# Fitting a two-helix minibinder to a DeoR family regulator

A lone tryptophan sits on a strand near the end of our target, a DeoR family transcriptional regulator from Paenibacillus. Tryptophan has the largest side chain of the standard amino acids, and its flat double ring makes a handy landmark.

The target sequence: MSLNDRQRQLLGMLESAGEVKVGGLKDHFGVTEMTIRRDLEKLEQAGYAKRTFGGAILASKDVAIGDRTGVMTDEKQAVGRAAASLVKENEAVFIDGGTTTLYVARYLKAEQNVTVVTNALNIAMELLERRITTVVTGGMALEATSTLVGPGTVEAIGKMAFDRVFLGATGLTAKHGFSNSNLYEAEIKRMAIAQATEVNVVLDHTKYGAKELFSFAALGEAHRIIADAQPDGELLQACRDQGVEIWVASHYV

The starting binder, 67 residues long: SIYEAEIARVNRELSRAQDRLRDAHSASTRAGGEDPAIIRESARIDQEMSDLGAELKELERLLREAQ

Predicted starting complex, target first:
């Protein structure tokens, strides 16, 4: 488990003074008391501190041990937060199925008065839990992915207009653009792109250089790629040449 | 209630952090995506949003318990 910059600074203060108090830390860092208490809980779980009534004291454990590893879930969450930051009030947005797009949905807020259209049941359930206005396209359910597909789904999307779409991809190359392994999902993505003012593709770096059978968009049809790492070589140059914006979403380690 | 006021505060902080995150990513892109200071700033904002989200979840739990 890694510590962020605030938590490392807090550990340094604890090491220097032997004890810290929540009130002093709250004022020092300019965050809430709850935030400080969660930081202290994280330090205790990592073995650096022992929580007290009003703060924490230094544990005997050596503080030289850092947690520098991240998990792919953290990367997908950072991508989702960056993507969700694009959405403005009163917008209509399409979000397709996938594990990365799930985190886009997770970081939308009901207060934005956004309407989200999706063909993915897991996305729909996340949005409903968050009390976001949700339109589910209907269609035939693919059991393996819990997505709704078929000609009726494509036709329904074709009658809509989106300010932004957020789509996953399983492959991305300079020559073939964005691709998926499933024809029915590729057809949904093609129609969503056709109905969108701004096209965003969210993915992780393992998709760079991968090619799947069904291309759903040329590289230049995306306005933005949001990913956990910058592409390199031919792919990076192709993005620059075609005006595709790249956001590298990093989580703090 | 006190929990409702805190939830409103956290939601405002999240909204401001979202705006800052969008601006940081836009600035990083204009700088070619290789400016380490801009990359670190976006990562810091991202962590702030993660922490606020966890705080919001806990406040919502406390509100349900108080009802």
């Amino acid at each position: 488990m890694s510590l962020n910059d605030r938590q490392r600074q807090l550990l340094g203060m604890l090491e220097s003074a032997g004890e810290v108090k929540v009130g002093g830390l709250k004022d020092h860092f300019g965050v809430t008391e709850m935030t400080i208490r969660r930081d202290l809980e994280k330090l205790e779980q990592a073995g650096y501190a022992k929580r007290t009534f009003g703060g924490a004291i230094l544990a005997s454990k050596d503080v030289a041990i850092g947690d520098r590893t991240g998990v792919m879930t953290d990367e997908k969450q950072a991508v989702g937060r960056a993507a969700a930051s694009l959405v403005k009030e009163n917008e209509a947005v399409f979000i397709d199925g996938g594990t990365t797009t799930l985190y886009v949905a997770r970081y939308l807020k009901a207060e934005q008065n956004v309407t989200v259209v999706t063909n993915a049941l897991n996305i729909a359930m996340e949005l409903l839990e968050r009390r976001i206005t949700t339109v589910v396209t209907g269609g035939m359910a693919l059991e393996a992915t819990s997505t709704l597909v078929g000609p009726g789904t494509v036709e329904a999307i074709g009658k809509m207009a989106f300010d932004r779409v957020f789509l996953g991809a399983t492959g991305l190359t300079a020559k073939h653009g964005f691709s998926n392994s499933n024809l029915y999902e590729a057809e949904i993505k093609r129609m969503a792109i056709a109905q969108a003012t701004e096209v965003n593709v969210v993915l992780d770096h393992t998709k760079y250089g991968a090619k799947e059978l069904f291309s759903f968009a040329a590289l230049g049809e995306a306005h933005r790629i949001i990913a956990d790492a910058q592409p390199d070589g031919e792919l990076l140059q192709a993005c620059r040449d075609q005006g595709v914006e790249i956001w590298v979403a990093s989580h703090y380690v | 209630s006190i929990y409702e006021a805190e939830i409103a505060r956290v939601n405002r902080e999240l909204s401001r952090a979202q705006d800052r995150l969008r601006d940081a990513h836009s600035a990083s892109t204009r700088a070619g995506g290789e400016d380490p200071a801009i990359i670190r700033e976006s990562a810091r904002i991202d962590q702030e949003m993660s922490d606020l989200g966890a705080e919001l979840k806990e406040l919502e739990r406390l509100l349900r318990e108080a009802q």

None of these binders has been made or tested, so every structure and every effect on binding is a prediction. Each round applies one or two swaps to the template, meaning the best design so far. Swaps always refer to binder residues.

## The middle of the helices and W247

Round 1 pairs S26R on the binder's helix 1 with D46Q on helix 2. Basically, S26R/D46Q pushes predicted binding downward. The pair adds a positive charge and removes a negative one, but neither the starting design nor this variant settles reliably on the target. There are no dependable contacts to explain the drop, and we cannot blame either swap alone. The starting design stays as the template.

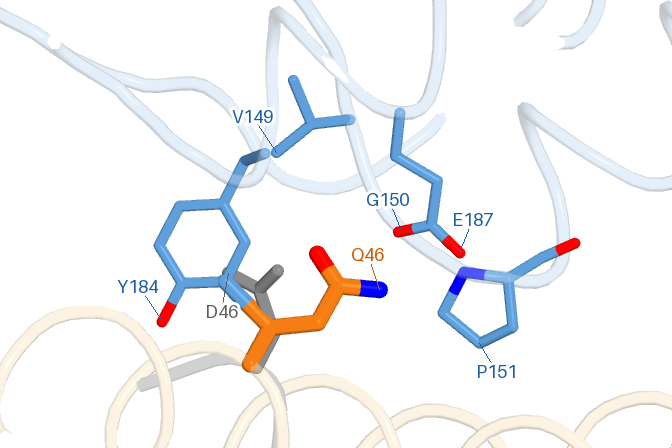
D46Q, with the old binder laid onto the new pose, the old side chain in gray, the new one in orange, and target residues V149, G150, P151, Y184 and E187 in blue. Dashes in these pictures mark polar contacts in a single prediction; the text follows the consensus of the predictions, so the two can differ.

Round 2 tries A43V on helix 2. For this variant, modelled affinity falls relative to the template. Its placement on the target is again uncertain. Valine branches right beside the backbone and suits a helix less well than alanine, which may be part of the cost.

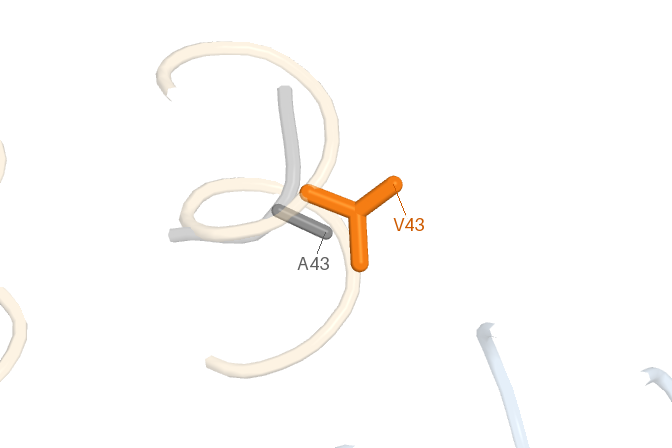
A43V, with no target residue near enough to draw.

Round 3 returns to helix 1 with S26I. Relative to the template, it is predicted to bind better. The binder now takes a well-defined position, with the new isoleucine resting against the target's W247. A plausible reading is that a greasy side chain covers the aromatic ring in a way that small, polar serine cannot. S26I goes into the template.

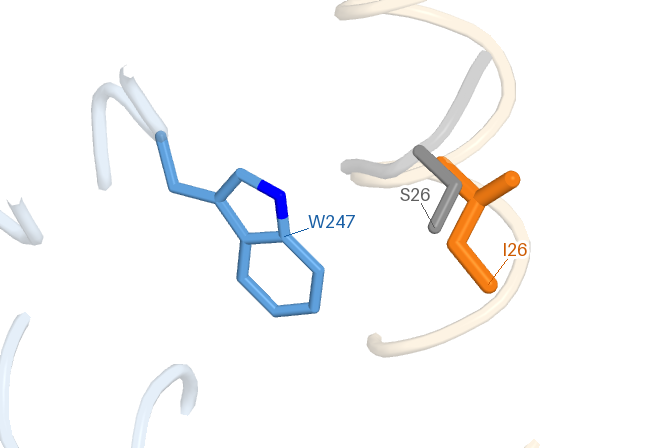
S26I beside the target's W247.

## Along R81, S85 and Y107

Round 4 makes two swaps on helix 2, S50I/G53E. Together they push computed binding upward. Where serine only grazes the target's R81, isoleucine lies against it, and where glycine has no lasting contact, glutamate reaches the target's Y107. Arginine has a hydrocarbon stem beneath its charged tip, so a nonpolar neighbor makes chemical sense. Replacing glycine may also steady the helix.

The binder shifts, giving up a hydrogen bond from its Q18 to the target's K109 and a contact between its D46 and the target's A78. We cannot divide the credit between the two swaps, and both are carried forward.

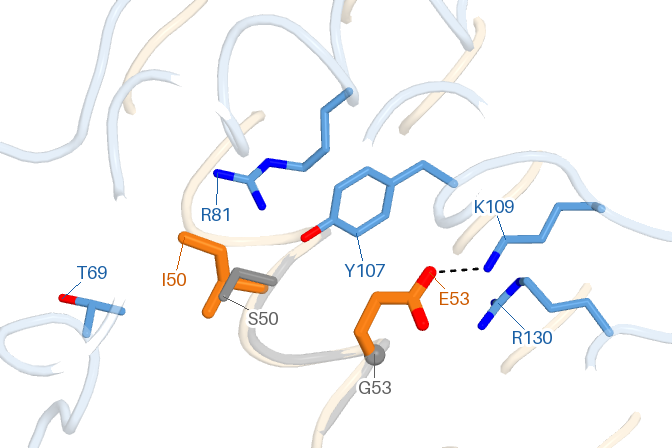
S50I/G53E, with the old binder laid onto the new pose, among target residues T69, R81, Y107, K109 and R130.

Round 5 puts Q47F on the same helix. Expected affinity falls compared with the template. Glutamine sits against Y252 in the target's tail, whereas phenylalanine only brushes the neighboring H251, and the binder moves. The rigid ring seems to fit this spot less well than the flexible polar chain, so Q47 stays.

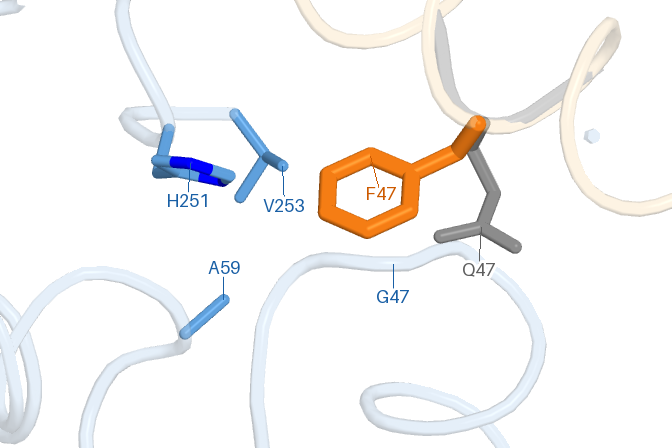
Q47F, with the old binder laid onto the new pose, and target residues G47, A59, H251 and V253.

Round 6 is R22V on helix 1, which is predicted to bind about the same as the template. Arginine leans on the target's S85 and hydrogen bonds to its backbone. Valine cannot make that bond, but it still touches S85 and also reaches W247.

Elsewhere, the binder's Q18 and T29 gain hydrogen bonds to the target's K109 and I246 backbone, respectively. The binder's L21 moves from the target's R81 to A82, while the binder's H25 loses touch with A82. The gains and losses appear to cancel, and the template keeps R22.

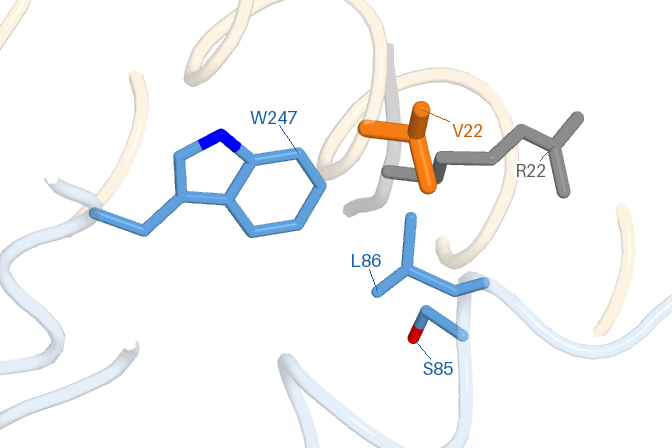
R22V with target residues S85, L86 and W247.

Round 7 moves next door with L21I. This swap nudges no atoms in or out, yet it drives predicted binding down. Leucine rests on the target's R81, while isoleucine merely skims S85. The binder shifts, and although its Q18 bonds to the target's K109 and its R22 meets W247, these gains do not make up the difference. Leucine's branch sits farther from the backbone, which probably helps it reach R81. L21 stays.

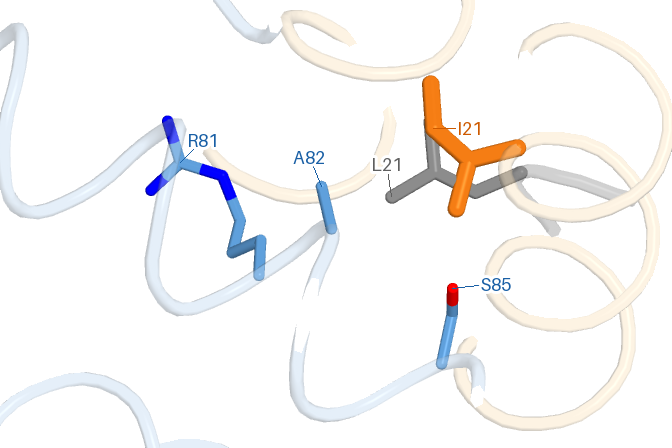
L21I with target residues R81, A82 and S85.

Round 8 makes the opposite exchange on helix 2, I50L. For this variant, computed affinity drops below the template's. Both side chains lie against the target's R81, so the contacts do not explain the loss. A finer difference in shape may be responsible, and I50 is retained. Taken with round 7, this is a good reason not to treat leucine and isoleucine as interchangeable.

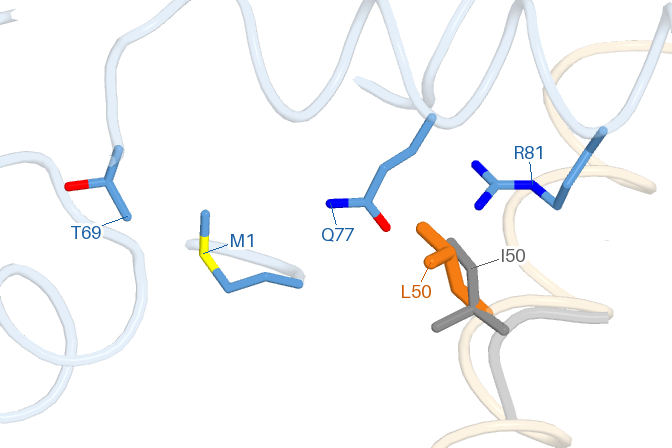
I50L with target residues M1, T69, Q77 and R81.

## The K109 loop

Round 9 brings L14E to helix 1. Relative to the template, it is expected to bind about equally well. Leucine rests against K109 in a target loop, and glutamate forms a salt bridge with that same lysine. Charged groups must shed some water to pair up, which may be why the bridge is worth no more than the nonpolar contact it replaces. The template is unchanged.

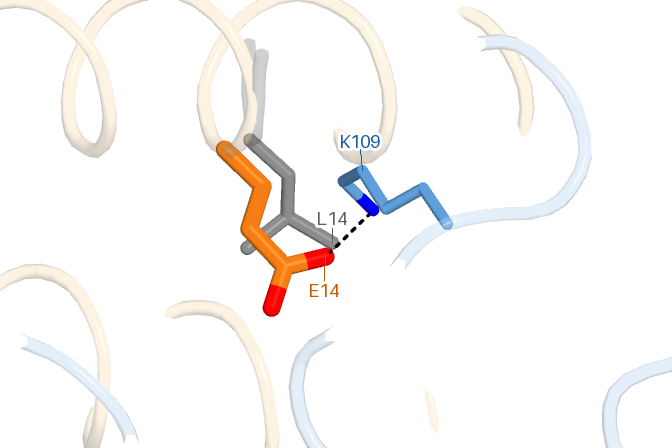
L14E beside the target's K109.

Round 10 tries L14I at the same spot. Basically, it moves predicted binding nowhere. Isoleucine makes only glancing contact with the target's K109, and the binder shifts position. With a snug contact, a salt bridge and a light touch all coming out alike, position 14 looks tolerant. Leucine stays.

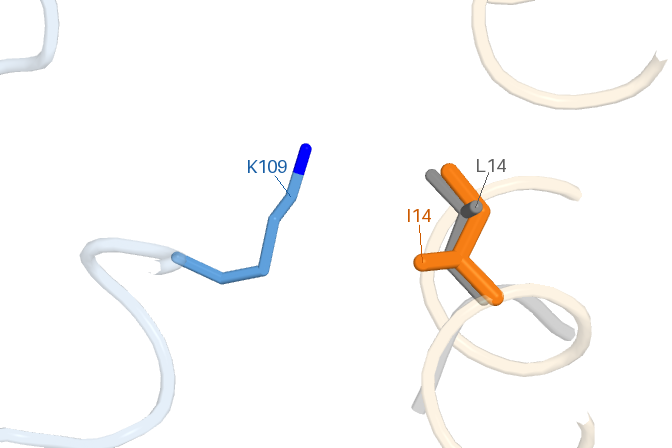
L14I beside the target's K109.

## H251, the A82/W247 patch and their surroundings

Round 11 introduces S42I on helix 2. For this variant, modelled affinity rises above the template's. Serine has no consistent partner on the target, but isoleucine reaches H251 in the target's tail. Histidine's ring has a flat face that hydrocarbon can sit against, and that added contact likely accounts for the gain. S42I joins S26I and S50I/G53E in the template.

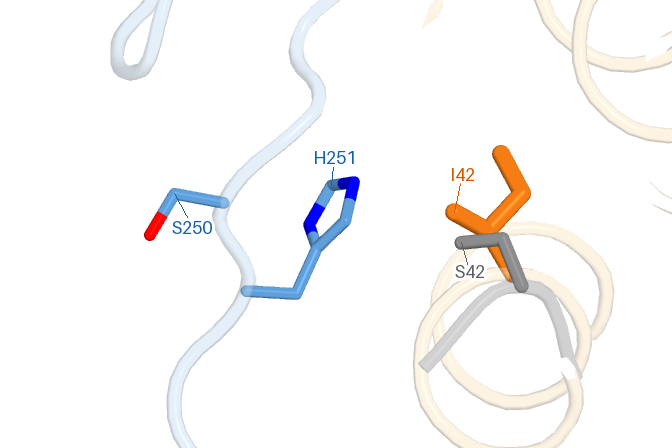
S42I with target residues S250 and H251.

Round 12 tests H25L on helix 1. It is predicted to bind worse than the template. Histidine touches both A82 on a target helix and W247 on a target strand, and so does leucine. The differences lie elsewhere: the binder's I26, which has slipped off W247 in the current template, regains that contact, its T29 bonds to the target's I246 backbone, and its G32 backbone bonds to the target's Q230.

Against that, the binder's Q18 loses a hydrogen bond to the backbone of the target's Y107, and its I42 leaves H251. Those losses may outweigh the gains, or the flat histidine ring may simply fit better. H25 stays.

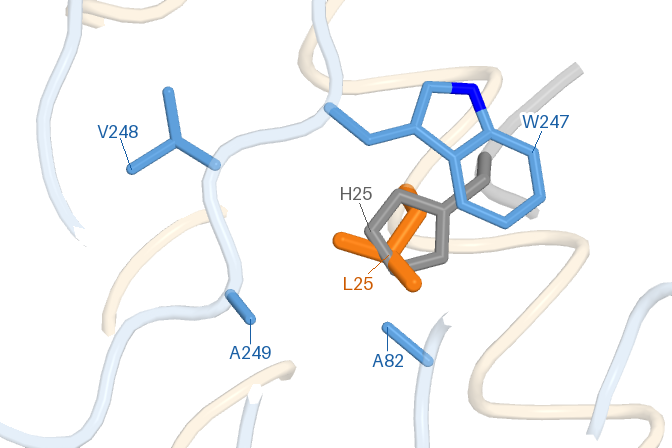
H25L with target residues A82, W247, V248 and A249.

Round 13 reverses a charge on helix 2 with E58R. The swap leaves computed binding about where it is. Neither glutamate nor arginine keeps hold of the target, which fits the level result. The contact between the binder's I42 and the target's H251 also disappears here, so its loss alone is unlikely to explain round 12. The template keeps E58.

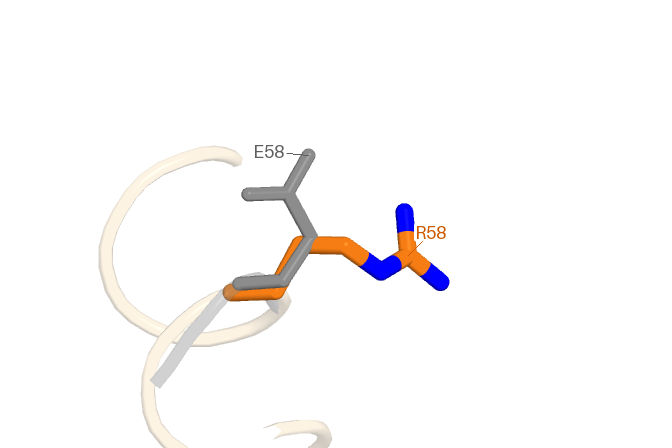
E58R, with no target residue near enough to draw.

Round 14 revisits helix 2 with I50V. For this variant, predicted affinity stays level with the template. Valine is one carbon smaller and only brushes the target's R81, yet it holds up where leucine, with fuller contact, does not. Valine and isoleucine both branch at the first side-chain carbon, so that shape may matter more here than reach. Isoleucine remains in place.

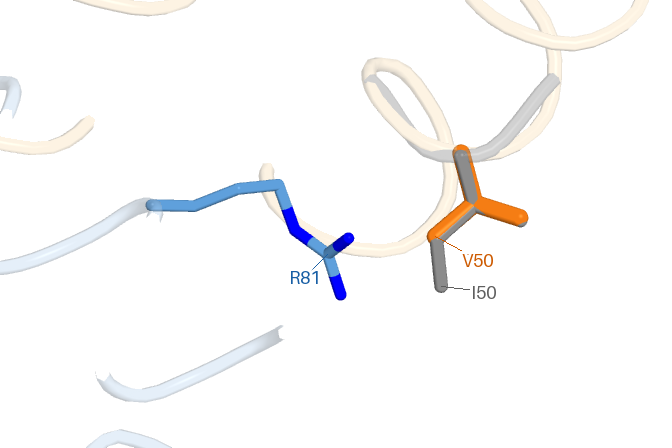
I50V beside the target's R81.

Round 15 tries H25I on helix 1. Relative to the template, it is expected to bind far worse. Isoleucine still touches the target's A82 and W247, and the binder's I26 picks up W247 as well, so the contacts do not account for so large a fall. One possibility is that a side chain branching close to the helix sits badly in a space that suits a thin ring. The swap is dropped.

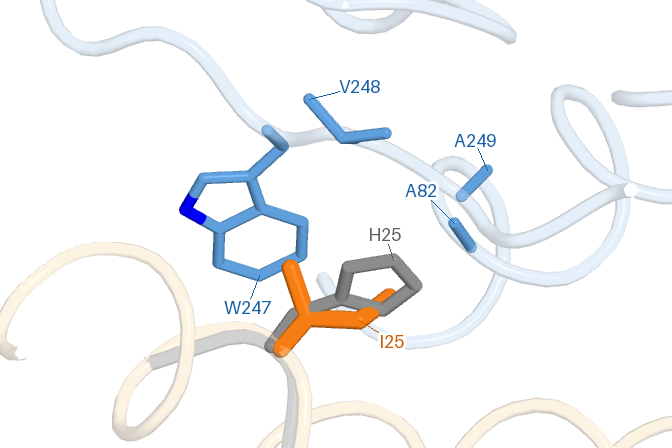
H25I, with the old binder laid onto the new pose, and target residues A82, W247, V248 and A249.

Round 16 places A5R near the beginning of helix 1. It pushes modelled binding neither up nor down. Neither alanine nor arginine has a lasting contact with the target, so the extra length and charge probably end up in water. A5 stays.

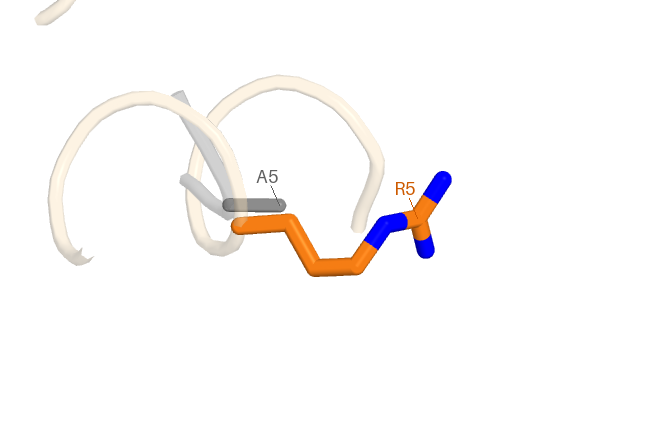
A5R, with no target residue near enough to draw.

Round 17 is H25R. For this variant, computed affinity falls far below the template's. With histidine, the binder rests on the target's A82 and W247, but with arginine it no longer has a reliable placement at all. A long, charged chain is plausibly a poor match for these nonpolar partners, though there are no trustworthy new contacts to inspect. H25 is kept.

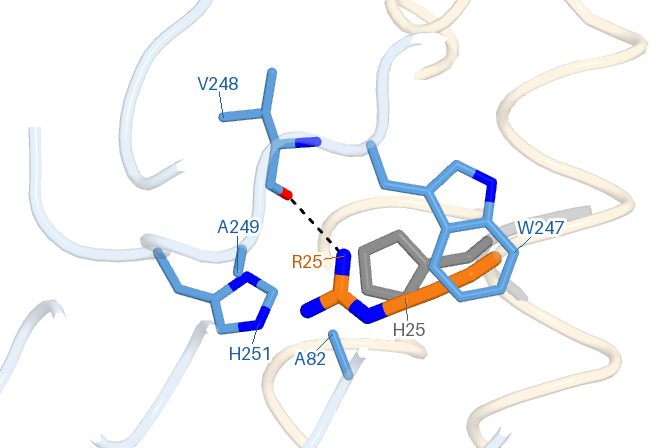
H25R with target residues A82, W247, V248, A249 and H251.

Round 18 tries I39H on helix 2. It is predicted to bind much like the template. Isoleucine and histidine both lie against the target's H251, which suggests that either a branched hydrocarbon or a ring can supply the surface needed here. The template keeps I39.

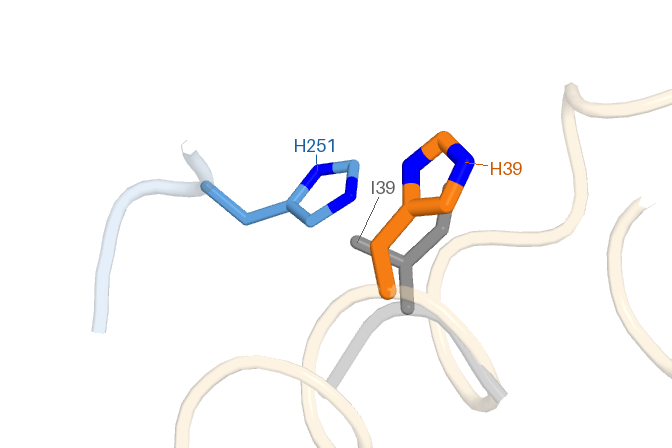
I39H beside the target's H251.

## The interface as a whole

The best design in the series is the round 11 template, S26I/S42I/S50I/G53E. It is predicted to bind far better than the starting design, and its modelled interface is well defined.

Its sequence: SIYEAEIARVNRELSRAQDRLRDAHIASTRAGGEDPAIIREIARIDQEMIDLEAELKELERLLREAQ

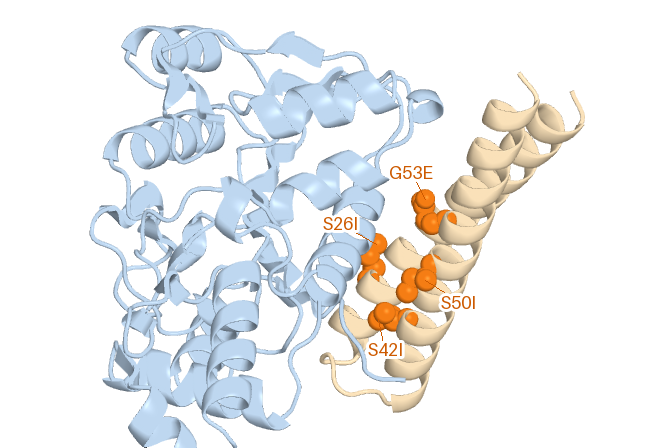
The whole final complex, with the target in pale blue, the binder in pale orange, and the side chains that differ from the start as orange spheres.

The predictions favor a binder that surrounds the target's R81 with nonpolar side chains and answers its charge. The binder's L21, M49 and I50 all lie against it, while D46 adds a salt bridge. Shape counts here: position 21 prefers leucine to isoleucine, and position 50 prefers isoleucine or valine to leucine.

On helix 1, the most demanding position tested is 25, where histidine spans the target's A82 and W247. Isoleucine beats serine at 26, even though its contact with W247 does not persist in the final model. Around them, the binder's Q18 and R22 hydrogen bond to the target's backbone at Y107 and S85, respectively, and its T29 rests on the target's E245. On helix 2, the predictions favor isoleucine at 42 and either isoleucine or histidine at 39, both facing the target's H251. The binder's E53 meets the target's Y107, though its benefit is only seen together with I50.

Binder positions 5, 14, 22 and 58 accept the swaps tried with little predicted effect. The changes to avoid are valine at 43, phenylalanine at 47, the S26R/D46Q pair and, above all, replacing H25, where leucine weakens predicted binding and isoleucine or arginine weakens it severely.